Mutating a minibinder against a bacterial four-helix bundle protein

How does a binder cover exposed nonpolar side chains while accommodating the charges around them? That is the problem posed by this bacterial four-helix bundle protein, whose site mixes phenylalanine, leucine and valine with lysine, arginine and aspartate. All structures and binding outcomes here are computed predictions, not measurements.

Target sequence: MMQAKFEDLEIYQLAERLSDLVWDIVIKWDSFSRNTVGKQYVEAVDSVGSNISEGYGRGSFPDRSRFAKISRGSLFETVHWTKKSQRRNLLTDKEFNDIFEIIDILLPKLSSYINYLDENSKKKKSK

Starting minibinder, 89 residues: MDDEELISDLIDLMIELGGMSDTEDTKKVIYKALEEEGMEEVIEKIKDIKNDEDLSEEEIAEDLKDLAYDVFANLFANNSEFFELLRSS

In silico complex, binder last:
């Protein structure tokens, strides 16, 4: 098996799909909403993928785990802004549901990835 | 700490991390979700972290935060009432 690039990771692909979906929604908002909620929302969701790729570039299991955990924190922040955006009538019901469909898959998979990395970090520690 | 305090502290941390309303109704939903999905296993993980002699206080706090995220993700994936709470609150 060839050495995988971070672009081949399912969690990265899901994060990028989420980022693209949020971008396509936020770019259509009025200027005030884009420059307040939108800015925070896009920054949070883009950090999910960027932290996955950052950890992967580091190579070691502990470093990968650390950045994957930062990514998970950014995904929780994305949930926060998704809910706030809905409460402020910035998302249609369909847009809200489409976003959560991705989050529903991504959050458990990201947690599983973290657990995998932590298990492999323990194996190196036992040396 | 007894088991109820350990769980209460974890729930408080989950509420903070998830940006949820800090209400008794929210706490009750989370507590019920933990009971349904395996509270005893979570309690054992909390004890394992807090009793690890090789961890500093700072490392313990970070590991408990990581546990709270992991529990949150598991409940979100597997517990419909918790899932609806997060989406609706």

The binder starts with helix 4 lying against target K69, R72, F76 and L107, among others, while helix 5 reaches target V79, K83, F96 and F100. Each mutant is made from, and compared with, the parent sequence, meaning the best design so far.

Problem: Is the D66->W/F83->I/R87->Y mutant predicted to bind more tightly than the parent sequence?

Solution: No, less tightly. In the parent, binder D66 forms a salt bridge with target K69, binder F83 rests against target D104, and binder R87 touches target F96, N97 and F100. The mutant has no reliable pose, and no single mutation can be blamed.

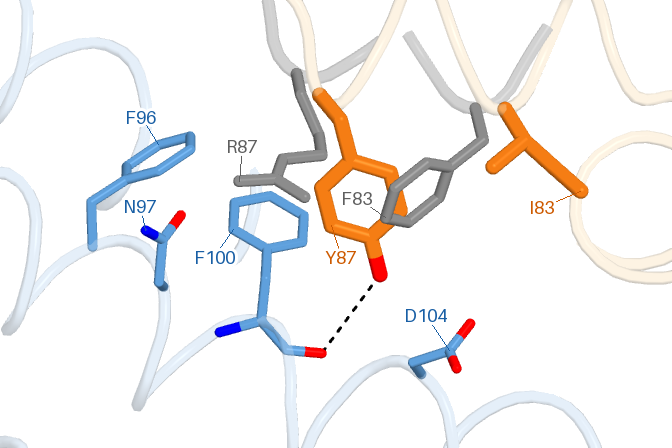
R87->Y and F83->I near target F96, N97, F100 and D104, with old side chains gray, new ones orange and target residues blue. Only one of the repeated predictions is pictured each time, with dashes for its possible hydrogen bonds; the discussion ignores those that don't recur across predictions.

Problem: Which prediction fits Y69->L/A73->V/L86->Q: better, worse or tie?

Solution: Worse, by far, with no dependable placement. Binder Y69, A73 and L86 originally cover target R72 and F76, L107, and V79, respectively. Losing a ring and making a leucine polar may spoil that packing.

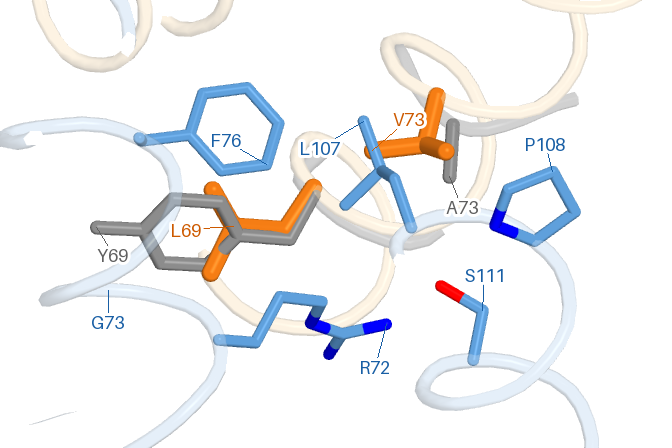
Y69->L and A73->V, overlaid on the parent pose, near target R72, F76 and L107.

Problem: Does G19->S undermine the parent sequence's predicted binding?

Solution: No, it builds on it greatly. The binder's loop glycine has no lasting contact, whereas serine touches and hydrogen-bonds to target H80 and makes a backbone hydrogen bond with target K83, plausibly anchoring the loop. Binder R87 also gains a salt bridge to target D104, although helix 4 gives up some nonpolar packing. This mutant becomes the parent sequence.

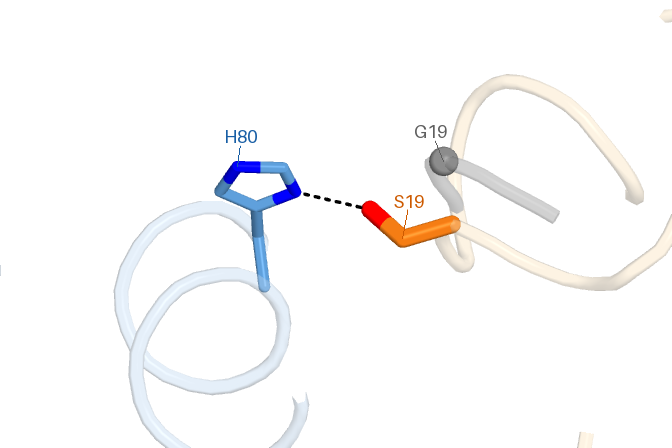
G19->S beside target H80.

Problem: Should R87->F go into the affinity-maturation round?

Solution: No; predicted binding falls sharply, and the pose is uncertain. This helix 5 arginine lies against target F96 and F100 while pairing with target D104. Phenylalanine offers nonpolar surface but no charge, which probably matters here.

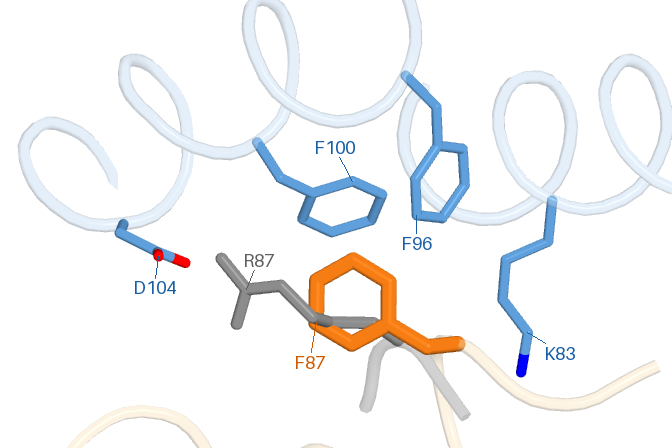
R87->F near target F96, F100 and D104.

Problem: Would I regret ordering S19->D/Y69->M/D70->S?

Solution: Not really; predicted binding is about unchanged. Binder D19 keeps the backbone bond to target K83 and trades target H80 for a salt bridge with target R87. Binder M69 still covers target R72 and F76, adding G73, and binder position 70 remains peripheral. Gains and losses may cancel, and the parent sequence stays.

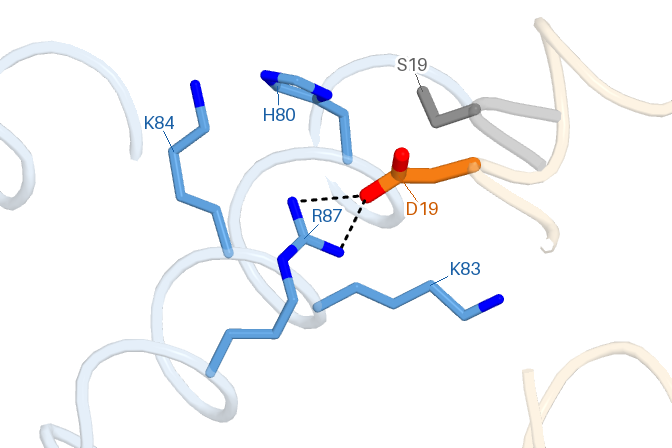
S19->D near target H80, K83 and R87.

Problem: Is the D66->T mutant expected to bind more tightly than the parent sequence?

Solution: No, less tightly. Binder D66, on helix 4, forms salt bridges with target K69 and R72, while neutral threonine makes no persistent contact. This basic patch appears to favor an acidic partner.

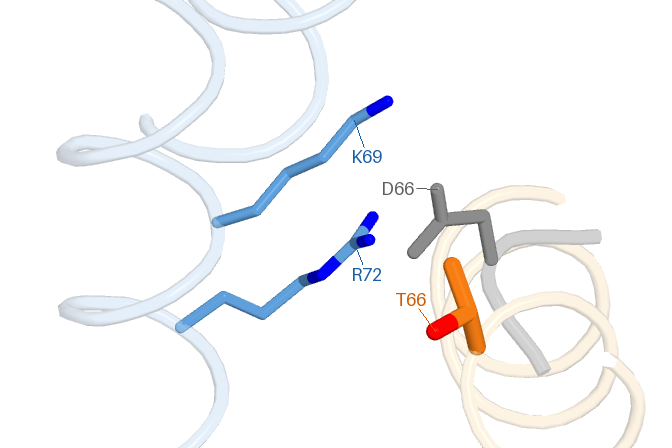
D66->T near target K69 and R72.

Problem: Is L17->N/A77->F/R87->N predicted to be better, worse or a tie?

Solution: Much worse, with no trustworthy pose. Binder L17, on helix 1, only grazes target F76, but binder A77 sits against target P108, where a ring may not fit. Asparagine also cannot reproduce binder R87's salt bridge. These effects cannot be separated.

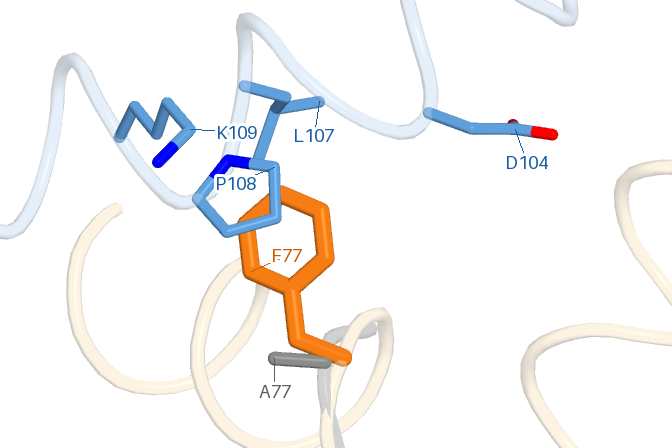
A77->F, overlaid on the parent pose, near target L107 and P108.

Problem: Does L17->R/D70->L undermine the parent sequence's modelled binding?

Solution: Yes, severely. Binder L17 and D70 only skim the target, the latter near target R72, S111 and N115. The mutant cannot be placed reliably; a shift toward positive charge beside a basic patch is one possible cause.

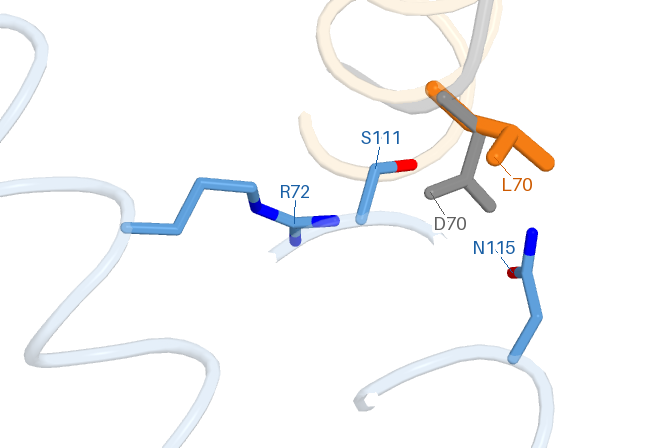
D70->L, overlaid on the parent pose, near target R72, S111 and N115.

Problem: Does M20->Y belong in the affinity-maturation round?

Solution: No; it is predicted to weaken binding greatly. The binder's loop methionine merely brushes target K83, and the tyrosine mutant has no clear pose. So light a contact does not explain the loss.

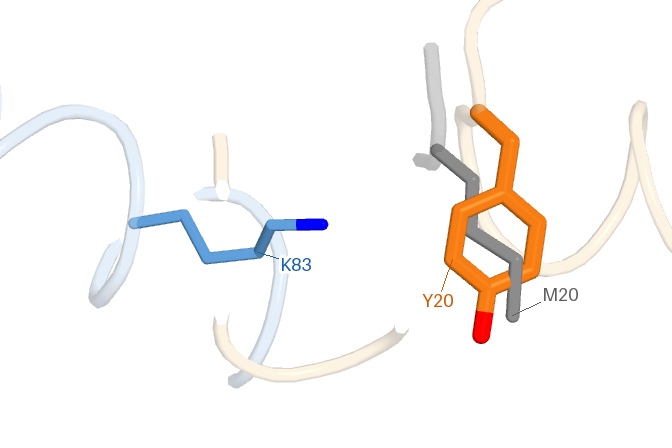
M20->Y beside target K83.

Problem: Would I regret ordering D66->L/L86->F/R87->F?

Solution: Probably; computed binding is far worse, and the pose is unresolved. Binder L86, which touches target V79 and F100, grows larger, while the charges pairing with target K69, R72 and D104 disappear. Since D66->T and R87->F each hurt alone, the lost charges are likely contributors.

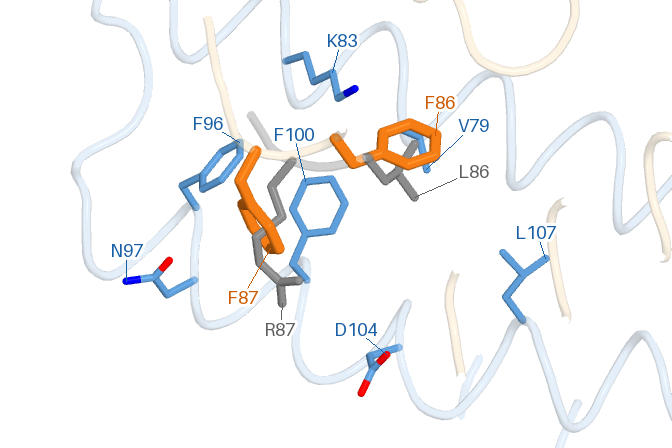
R87->F and L86->F near target V79, F96, F100 and D104.

Problem: Is the L17->I/Y69->W/L86->W mutant predicted to bind more tightly than the parent sequence?

Solution: No, far less tightly. Binder L17 is marginal, but binder Y69 already fits against target R72 and F76, and binder L86 against target V79 and F100. Tryptophans may overcrowd these spots, though there is no reliable structure to confirm it.

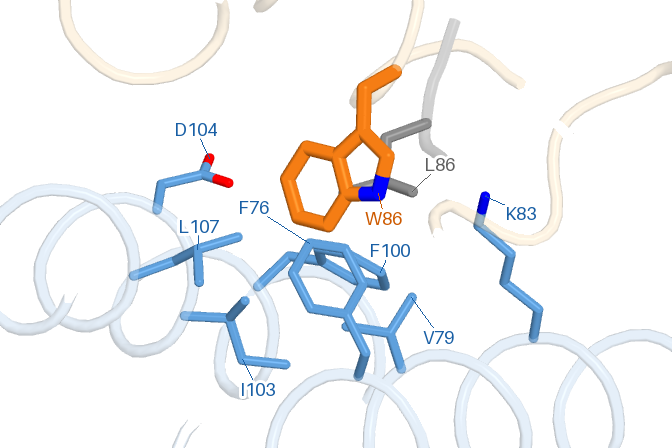
L86->W near target F76, V79, F100 and L107.

Problem: Which prediction fits R87->Y: better, worse or tie?

Solution: Worse, by a wide margin, with no settled pose. Tyrosine might suit target F96 and F100, but its hydroxyl apparently cannot replace arginine's charge opposite target D104.

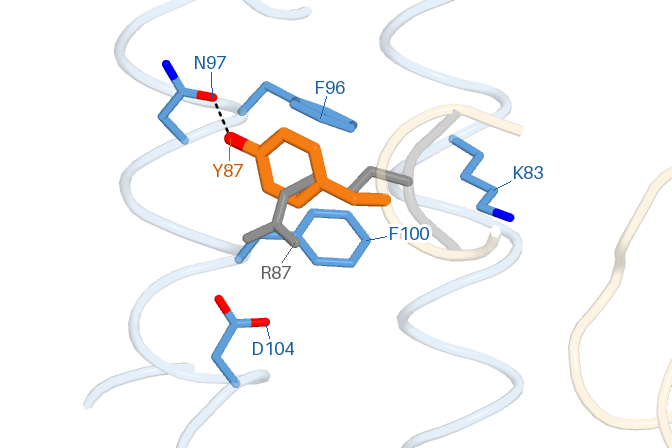
R87->Y near target F96, N97, F100 and D104.

Problem: Does E41->K/F72->I undermine the parent sequence's predicted binding?

Solution: No, it builds on it. Binder position 41, on helix 3, has no stable contact either way, and binder I72 touches target F76 as the phenylalanine does. Binder Y69 gains target G73 and binder A73 regains target L107, while helix 5 loses some packing. The smaller side chain may let helix 4 settle closer, but neither mutation is tested alone. Both enter the parent sequence.

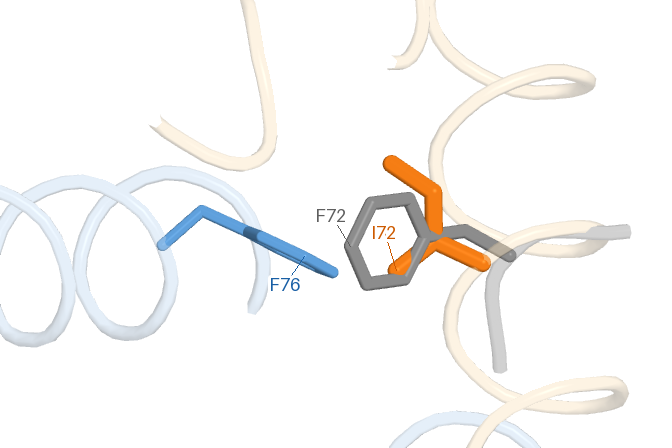
F72->I beside target F76.

Problem: Should L17->F go into the affinity-maturation round?

Solution: No; it is expected to weaken binding. Either side chain scarcely reaches target F76, and binder D70 even gains a salt bridge to target R72. The contacts leave this decline unexplained.

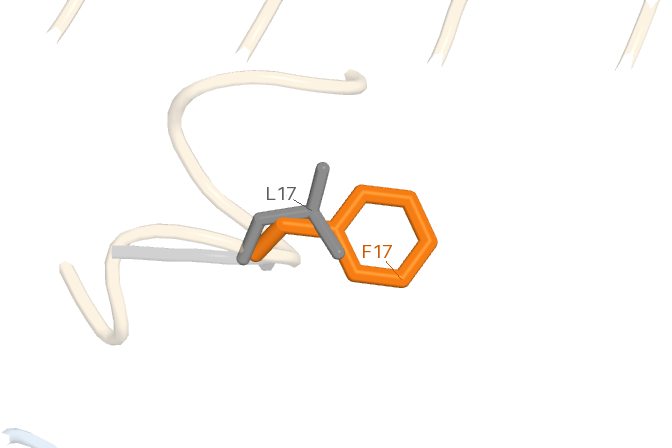
L17->F, with no target residue close enough to draw.

Problem: Would I regret ordering R87->F in the current parent sequence?

Solution: Probably; predicted binding gets much worse. Phenylalanine does lie against target F96 and F100, but arginine's hydrogen bond to target N97 and salt bridge to target D104 are gone. Aromatic packing seems a poor exchange for those polar links.

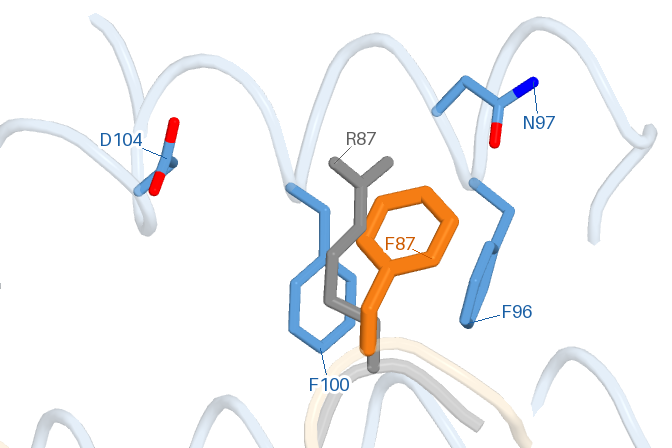
R87->F near target F96, N97, F100 and D104.

Problem: Is the F76->V/F83->K/L86->F mutant expected to bind more tightly than the parent sequence?

Solution: Yes, more tightly. Binder F86 keeps leucine's backbone bond to target K83 and adds packing against target F76, V79, F100 and L107. Binder V76 releases target L107, and binder K83 still rests on target D104. Shrinking binder position 76 may make room for the new ring, though no mutation earns sole credit. All three are carried forward.

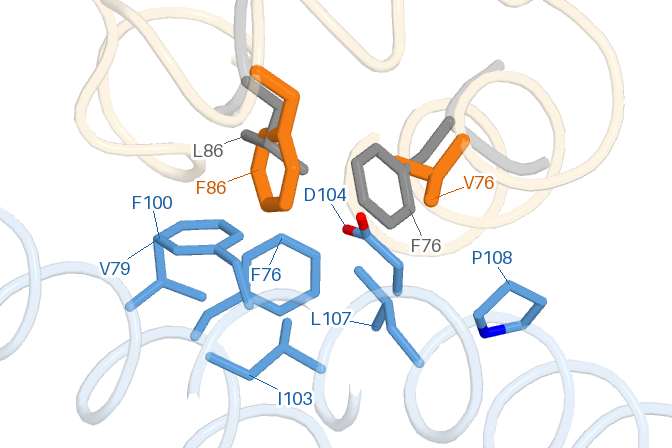
L86->F and F76->V near target F76, V79, F100, L107 and P108.

The best design overall combines G19->S/E41->K/F72->I/F76->V/F83->K/L86->F and is predicted to bind far better than the start, with a confidently modelled interface.

Final sequence: MDDEELISDLIDLMIELGSMSDTEDTKKVIYKALEEEGMEKVIEKIKDIKNDEDLSEEEIAEDLKDLAYDVIANLVANNSEFKELFRSS

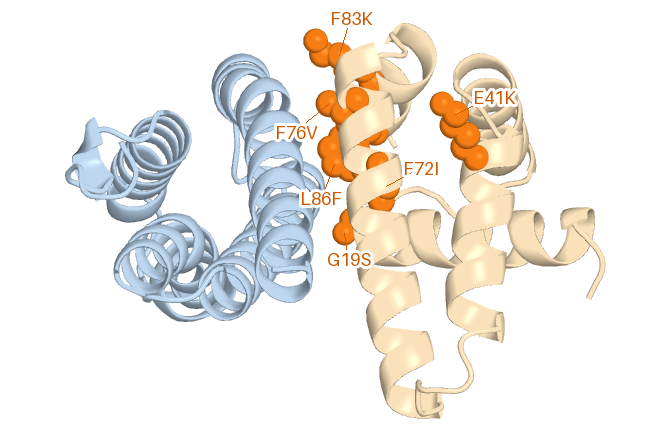
The final complex, with the target pale blue, the binder pale orange and side chains that differ from the start as orange spheres.

The predictions favor a nonpolar center with polar anchors around it. Binder Y69, I72, A73, V76, A77 and F86 together cover target F76, V79, F100, L107 and P108. Methionine is tolerated at binder position 69 in one combination, and phenylalanine at 86 fares well alongside V76 and K83 with R87 retained.

At the edges, they favor an acid at binder position 66 for target K69 and R72, and a small polar residue at binder position 19 for a backbone bond to target K83. Binder position 87 calls for arginine, which both packs against target F100 and pairs with target D104. They disfavor aromatic replacements at binder positions 17, 20 and 87, and removing the charges that form these anchoring salt bridges.